# Fitting a minibinder to a helical surface of Nep1

How does a small protein grip a surface where short nonpolar side chains lie among arginines, aspartates and histidines? It has to cover the nonpolar patches while leaving each charged or polar group either a partner or access to water. That is the problem posed by this site on Nep1, a ribosomal RNA small subunit methyltransferase from Pyrobaculum islandicum.

Target sequence: MIVVLAESALELVPRELWNHPVIQADAKRRGKKPGEILLDRARHHLAMSSLRDASKRGRPDIVHQVLLVFQYSLLNKRGLGRIYIHTQGDYTIYVRWETRIPKNYNNFVSLMEQLYATGRVPPKGEPLIELYKKDLSTLLRELGGRWVVLHESGVKKPFIELGAALLNSVVVIGGFPHGDFTNKWVLEKADAIYKIGDETMDAAQVVYRAITAAEVAAGLL

Starting minibinder, 67 residues: PEYSPEYRQLLKRGSLEIIFHLRVLILDLKEKKKSGKGYTPIDEKKLIQAIKYYIWAVKSYKSSFLN

Computed backbone of the complex, before any changes:
């Protein structure tokens, strides 16, 4: 199973906020420039009110929780899974299946800031995480040009059938807290759109259940 | 929209950290002002804005977490 966490709320503080007192105070205390720190609603919400699409932005905690669920899964440990992070700024993050994600949130934030600064982690040797300027359409073409979407508008499938459908698929999931895909073609050109249950769930909860369904279908559970 | 209990804890912690960072900035600028050495009109604007956002951050925190 390949997961693409698409339009993820993961970006550095944008230039228009660099002179904001909240950003200045945070960056100075952390010994960094405003453009070197990760935009984070939990810290920066008072500075974010004027941003376009502010409600969809500055949620690196979503990406963190998704990566923790995916990278430490039984499916991934057996080499049967791969995750890609696509960001709203049209960056794509390549994560090796072996890569360990920091469980501490602040360590994860610092890791993402280093990734944005150098394009890779570690900066020398064989990289475990890589960052490229790459839009969603290019990423999905590289993955074979066919995908399914997990989305609240989708068809509900019995859990066992869902697992069979997802195990050998490119599975697109929104990495944003509110609203819908900006890239409307993601839903329109998908091979199928499925939903999990009748209740809206956070991205990490969707990913967790998708993995579990695939694990059952693979005979690991 | 209601935040999850887990995210509310991140928001609470992040809000307290920003209040602390603004206080440090305010104290640094007040010390510079008191000394009179190198204090500029730009520093005065920064001090006024930092106090404004400090007050707002404290009010926002109280409203969100200390009802």

All structures here are models, and every gain or loss in binding is computed, with no experiment to confirm it.

The binder's first helix runs across target Pro21 to Arg29 and Ala42 to His45, and reaches Arg59, Asp61 and Tyr105. Its second helix meets target His20, Pro21, Val22 and Leu46. Each trial is made from, and compared with, the working design, the highest-ranked variant so far.

## L11G+A57H

What happens with glycine at binder position 11 and histidine at 57? Predicted affinity falls sharply, and neither mutation is kept. In the working design, Leu11 on the first helix rests against target Ala42, while Ala57 on the second grazes target Leu46. The variant has no reliable modelled placement. Glycine may loosen the helix as it removes a contact, or histidine may crowd its surroundings.

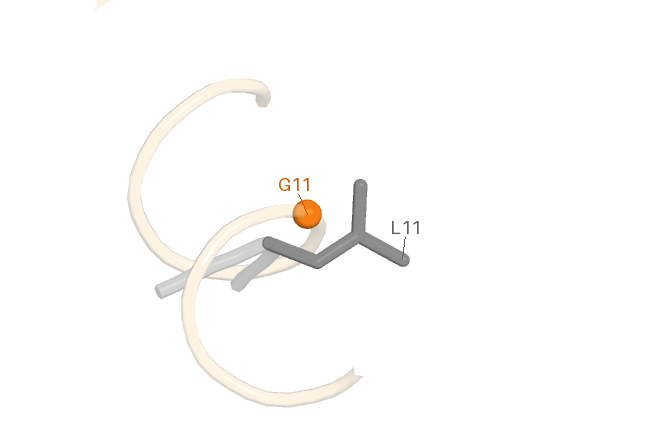
L11G with the old binder overlaid on the new pose, in the close-up colours of gray for the old side chain, orange for the new and blue for any target residues. These views use one predicted model apiece and draw its polar contacts as dashes; the text counts only contacts that most of the models share.

## F20Y+H21D

How do tyrosine at 20 and aspartate at 21 suit the first helix? The pair is predicted to bind more weakly and is dropped. Binder Tyr20 does not maintain Phe20's contact with target Arg29. Binder Asp21 forms salt bridges with target Arg29 and Arg43, but puts a negative charge beside target Asp26, to which His21 hydrogen-bonds. That repulsion may outweigh the new attractions, and binder Tyr7 also loses its hydrogen bond to target Ala42.

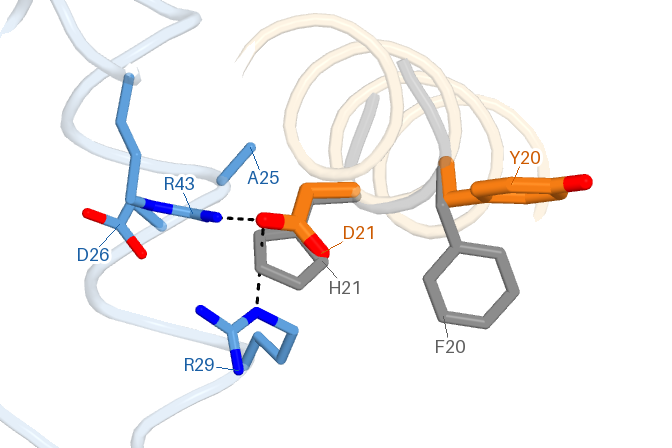
F20Y+H21D beside target Ala25, Asp26, Arg29 and Arg43.

## S4N+Y7N

What if binder Ser4 and Tyr7 both become asparagine? The variant scores far below the working design. Ser4, in a loop, has no lasting target contact, whereas Tyr7 hydrogen-bonds to the backbone of target Ala42 and lies against Arg59 and Asp61. Losing that long aromatic side chain is the likelier cause, though the new complex is too uncertain to interpret.

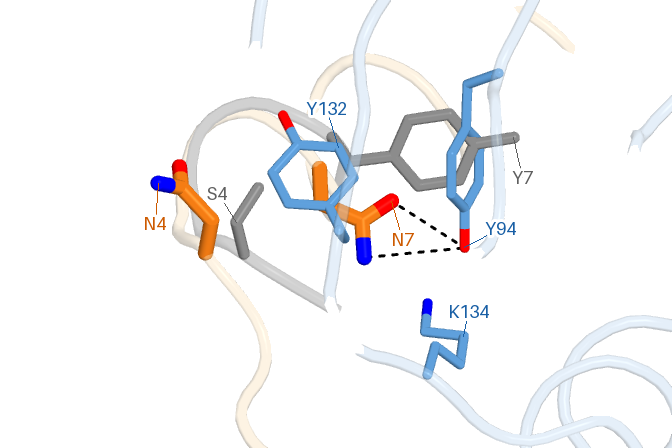
S4N+Y7N with target Tyr94, Tyr132 and Lys134, the old binder overlaid on the new pose.

## Y3A+I18N

How does the binder fare with alanine at 3 and asparagine at 18? These mutations are expected to reduce affinity greatly. Binder Tyr3, in the opening loop, only brushes target Arg41 and Arg59, but Ile18 on the first helix nestles among target Val22, Asp26 and Arg43. No dependable arrangement emerges for the variant; plausibly a polar amide is a poor substitute in that sheltered spot.

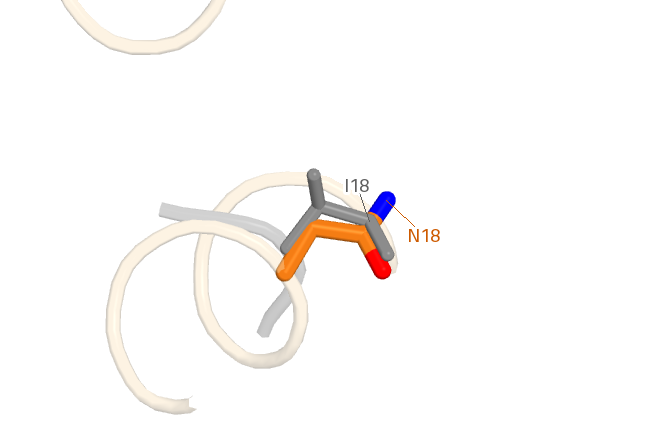
I18N, with the old binder superimposed on the new pose.

## L22M

What does methionine do in place of binder Leu22? Predicted affinity falls steeply, so leucine stays. From the first helix it covers target Pro21, Val22 and Ala25, a compact nonpolar patch. The methionine variant cannot be placed with confidence. Since both residues are hydrophobic, leucine's branched shape probably matters.

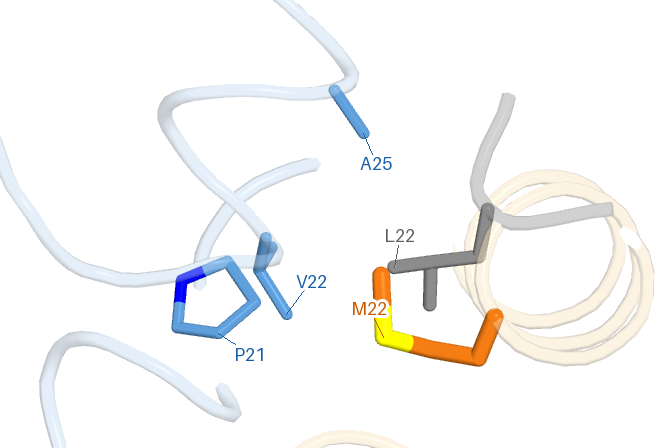
L22M beside target Pro21, Val22 and Ala25.

## H21A+Y53Q

What follows from alanine at binder position 21 and glutamine at 53? The variant is predicted to bind much more weakly and is set aside. Alanine cannot make His21's hydrogen bond to target Asp26. Glutamine lacks the ring with which Tyr53, on the second helix, covers target His20, Pro21 and Val22 while hydrogen-bonding to His20. Either loss could contribute, and the modelled complex is too doubtful to distinguish them.

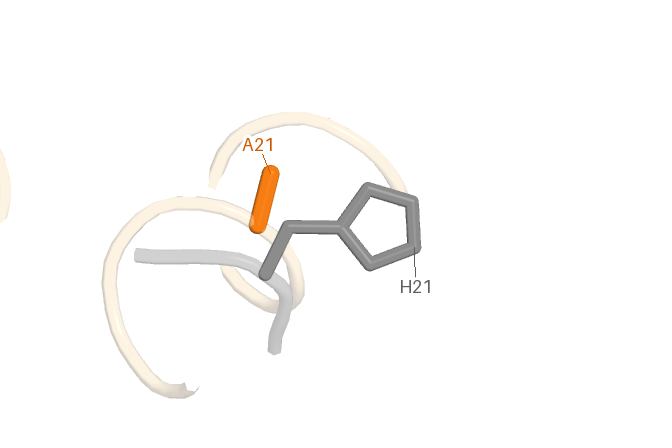
H21A, with the old binder laid over the new pose.

## I18T

How does threonine compare with binder Ile18? It scores far below, and isoleucine remains. Threonine is similarly branched but shorter and more polar, and the variant finds no convincing orientation. This single mutation suggests that the space among target Val22, Asp26 and Arg43 needs nonpolar bulk despite the nearby charges.

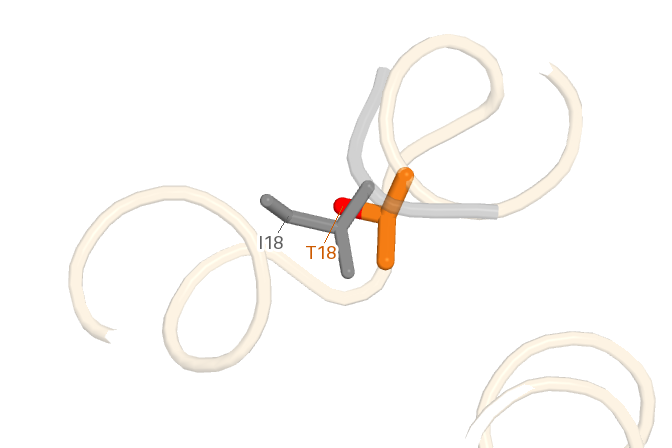
I18T, with the old binder aligned to the new pose.

## E17D+Y53V

What comes of shortening binder Glu17 to aspartate and Tyr53 to valine? Predicted affinity rises, and this becomes the working design. Asp17, on the first helix, keeps the salt bridge to target Arg43 with less packing. Val53 still touches target His20 and Pro21 but gives up Val22 and the hydrogen bond, and binder Phe20 leaves target Arg29. These contacts do not explain the gain, and neither mutation can be credited alone.

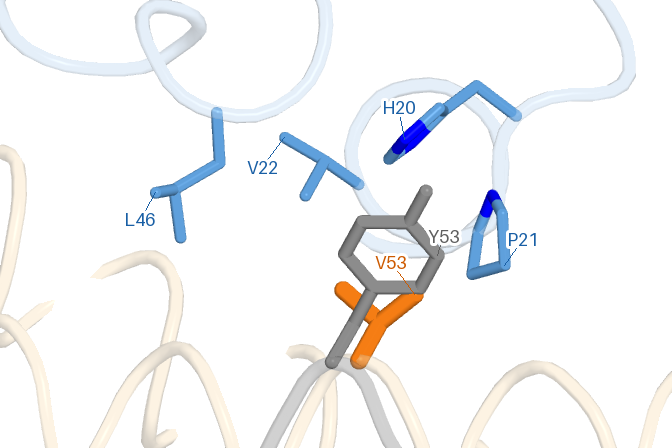
Y53V beside target His20, Pro21, Val22 and Leu46.

## H21A+V53Y

What if binder His21 becomes alanine while tyrosine returns to 53? The variant is predicted to bind slightly more tightly, and both mutations carry forward with Asp17. Ala21 still meets target Ala25 and Arg29, without the hydrogen bond to Asp26. Tyr53 regains target Val22 and its hydrogen bond to His20, which may offset that loss. Alanine's acceptability here points to glutamine as the problem in H21A+Y53Q, although the backgrounds differ.

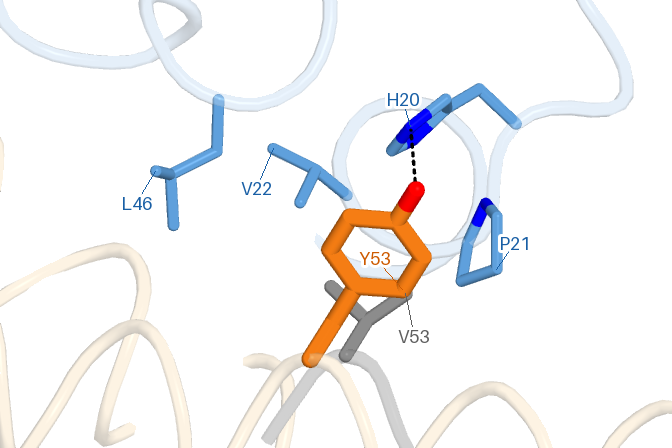
V53Y with target His20, Pro21, Val22 and Leu46.

## A21M+W56V

How does methionine at binder position 21 combine with valine at 56? The pair is expected to reduce affinity severely and is discarded. Met21 touches the same target residues as alanine, and Val56 on the second helix still reaches target Leu46. However, binder Leu25 loses target Ala25, and binder Tyr53 loses target Val22. Removing tryptophan's broad ring may unsettle the packing, though methionine could share the blame.

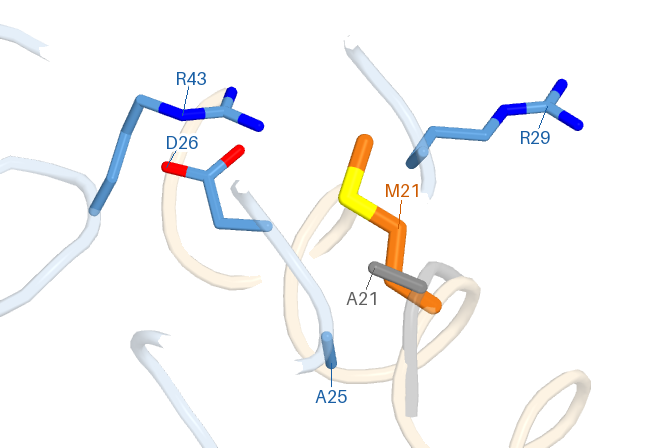
A21M beside target Ala25, Asp26, Arg29 and Arg43.

## Y53L+A57F

What do leucine at 53 and phenylalanine at 57 do on the second helix? Predicted affinity falls a long way. Leucine cannot supply Tyr53's hydrogen bond to target His20, and phenylalanine adds a large ring where Ala57 just reaches target Leu46. Because valine at 53 is tolerated alongside E17D, crowding at 57 is a reasonable suspicion, but there is no trustworthy structure to check.

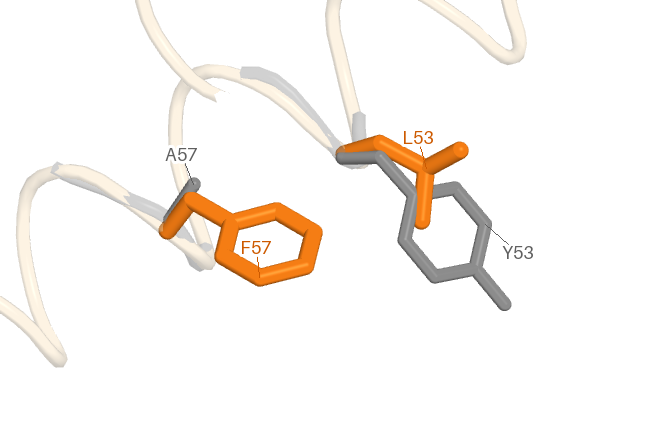
Y53L+A57F, with the old binder superimposed on the new pose.

## S60D

What is the effect of aspartate in place of binder Ser60? Predicted affinity is essentially unchanged, and serine stays. This second-helix position goes from skimming target His45 to hydrogen-bonding with it, while binder Asp17 gains a salt bridge to target Arg29. The cost of drawing charged groups out of water may cancel the benefit.

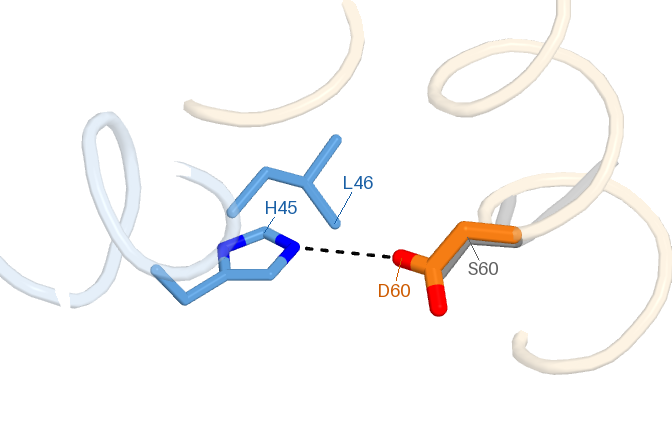
S60D beside target His45 and Leu46.

## L11Y

How does tyrosine serve at binder position 11? It scores about level with leucine, which is retained. Tyr11 preserves the contact with target Ala42 and adds packing and a hydrogen bond to His45. The position evidently has room for a ring, but the extra contacts bring no clear predicted advantage.

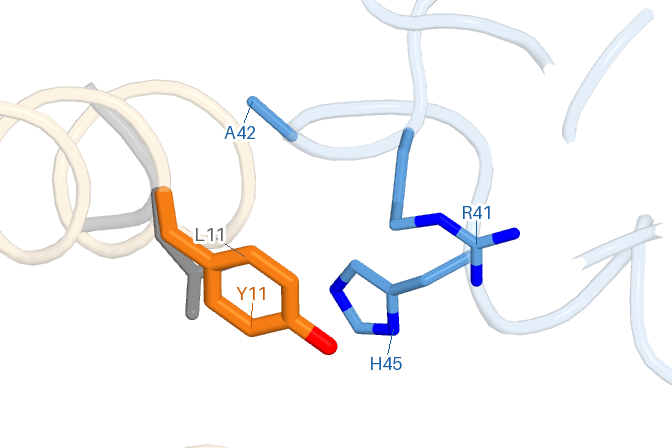
L11Y with target Arg41, Ala42 and His45.

## L22F

What happens when binder Leu22 becomes phenylalanine? The variant is predicted to bind far more weakly. Phe22 still covers target Pro21, Val22 and Ala25, but binder Leu25 loses target Ala25, binder Asp28 its salt bridge to target Lys28, and binder Tyr53 its hydrogen bond to target His20. The ring probably displaces its neighbours, which, like L22M, suggests a site selective for shape.

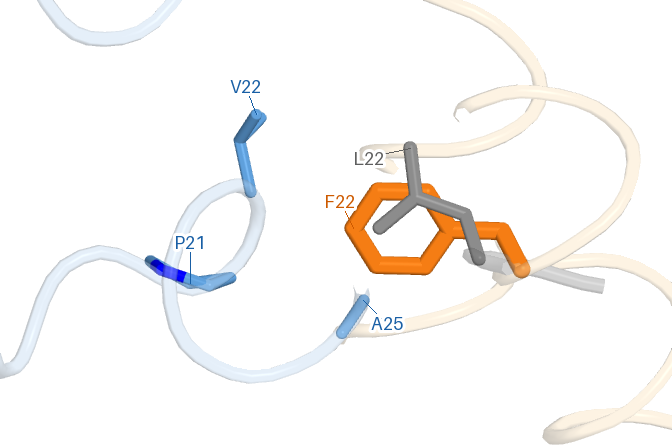
L22F beside target Pro21, Val22 and Ala25.

## A21Y+A50F

What if binder Ala21 and Ala50 become tyrosine and phenylalanine? Predicted affinity holds about steady, so both alanines stay. Tyr21 adds target Lys28 to its contacts, and Phe50 on the second helix lies against target Pro21 and Gln24, where alanine hardly reaches Pro21. Losses elsewhere may balance these gains: binder Leu10 leaves target Asp61, binder Leu22 leaves target Val22, and binder Ser15 loses its backbone hydrogen bond to target Ala42.

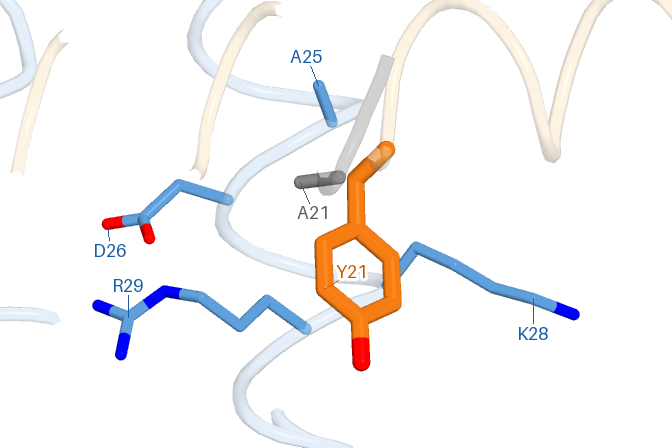
A21Y with target Ala25, Asp26, Lys28 and Arg29.

## K46M

What does methionine do in place of binder Lys46? It is expected to enhance affinity and joins the working design. Lysine at this second-helix position makes no persistent target contact, whereas methionine settles against target Pro21 and Gln24. An uncharged, flexible chain probably extends the nonpolar cover over the proline.

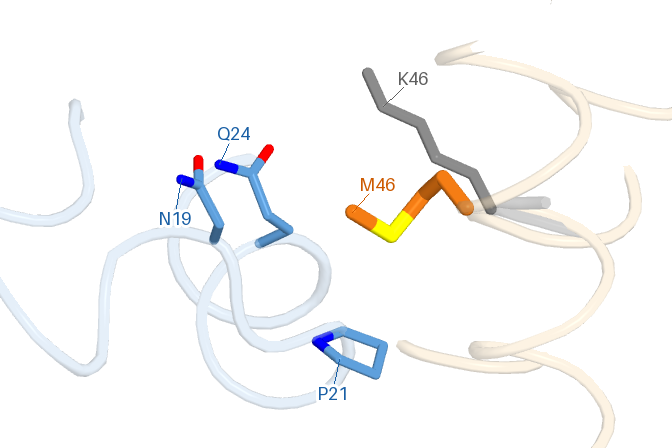
K46M beside target Asn19, Pro21 and Gln24.

## E17D+H21A+K46M

The best design overall carries these three mutations and is predicted to bind far more tightly than the start, with a confidently modelled interface.

Final sequence: PEYSPEYRQLLKRGSLDIIFALRVLILDLKEKKKSGKGYTPIDEKMLIQAIKYYIWAVKSYKSSFLN

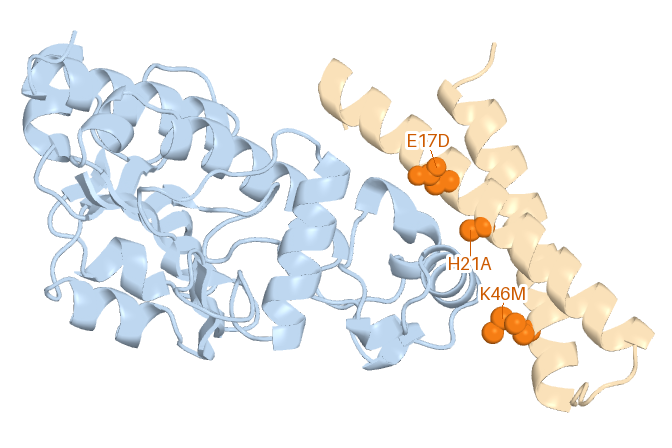
The whole final complex, with the target pale blue, the binder pale orange and the side chains that differ from the start as orange spheres.

What does this target want from a binder? The predictions favor closely fitted, branched nonpolar side chains at the centre, with binder Ile18 and Leu22 around target Val22. They also favor covering target Pro21 with binder Met46. Binder Tyr7, Tyr53 and Trp56 are worth keeping as aromatics, although the evidence comes from paired mutations and valine can serve at 53. The favored combination also has aspartate at 17, paired with target Arg43, and alanine at 21.

The predictions argue against polar residues at binder position 18 and against methionine or phenylalanine at 22. Less certainly, they disfavor glycine at 11, bulk at 57 and a negative charge at 21 next to target Asp26. Added hydrogen bonds to target His45 leave predicted affinity about where it is, so preserving the central fit comes first.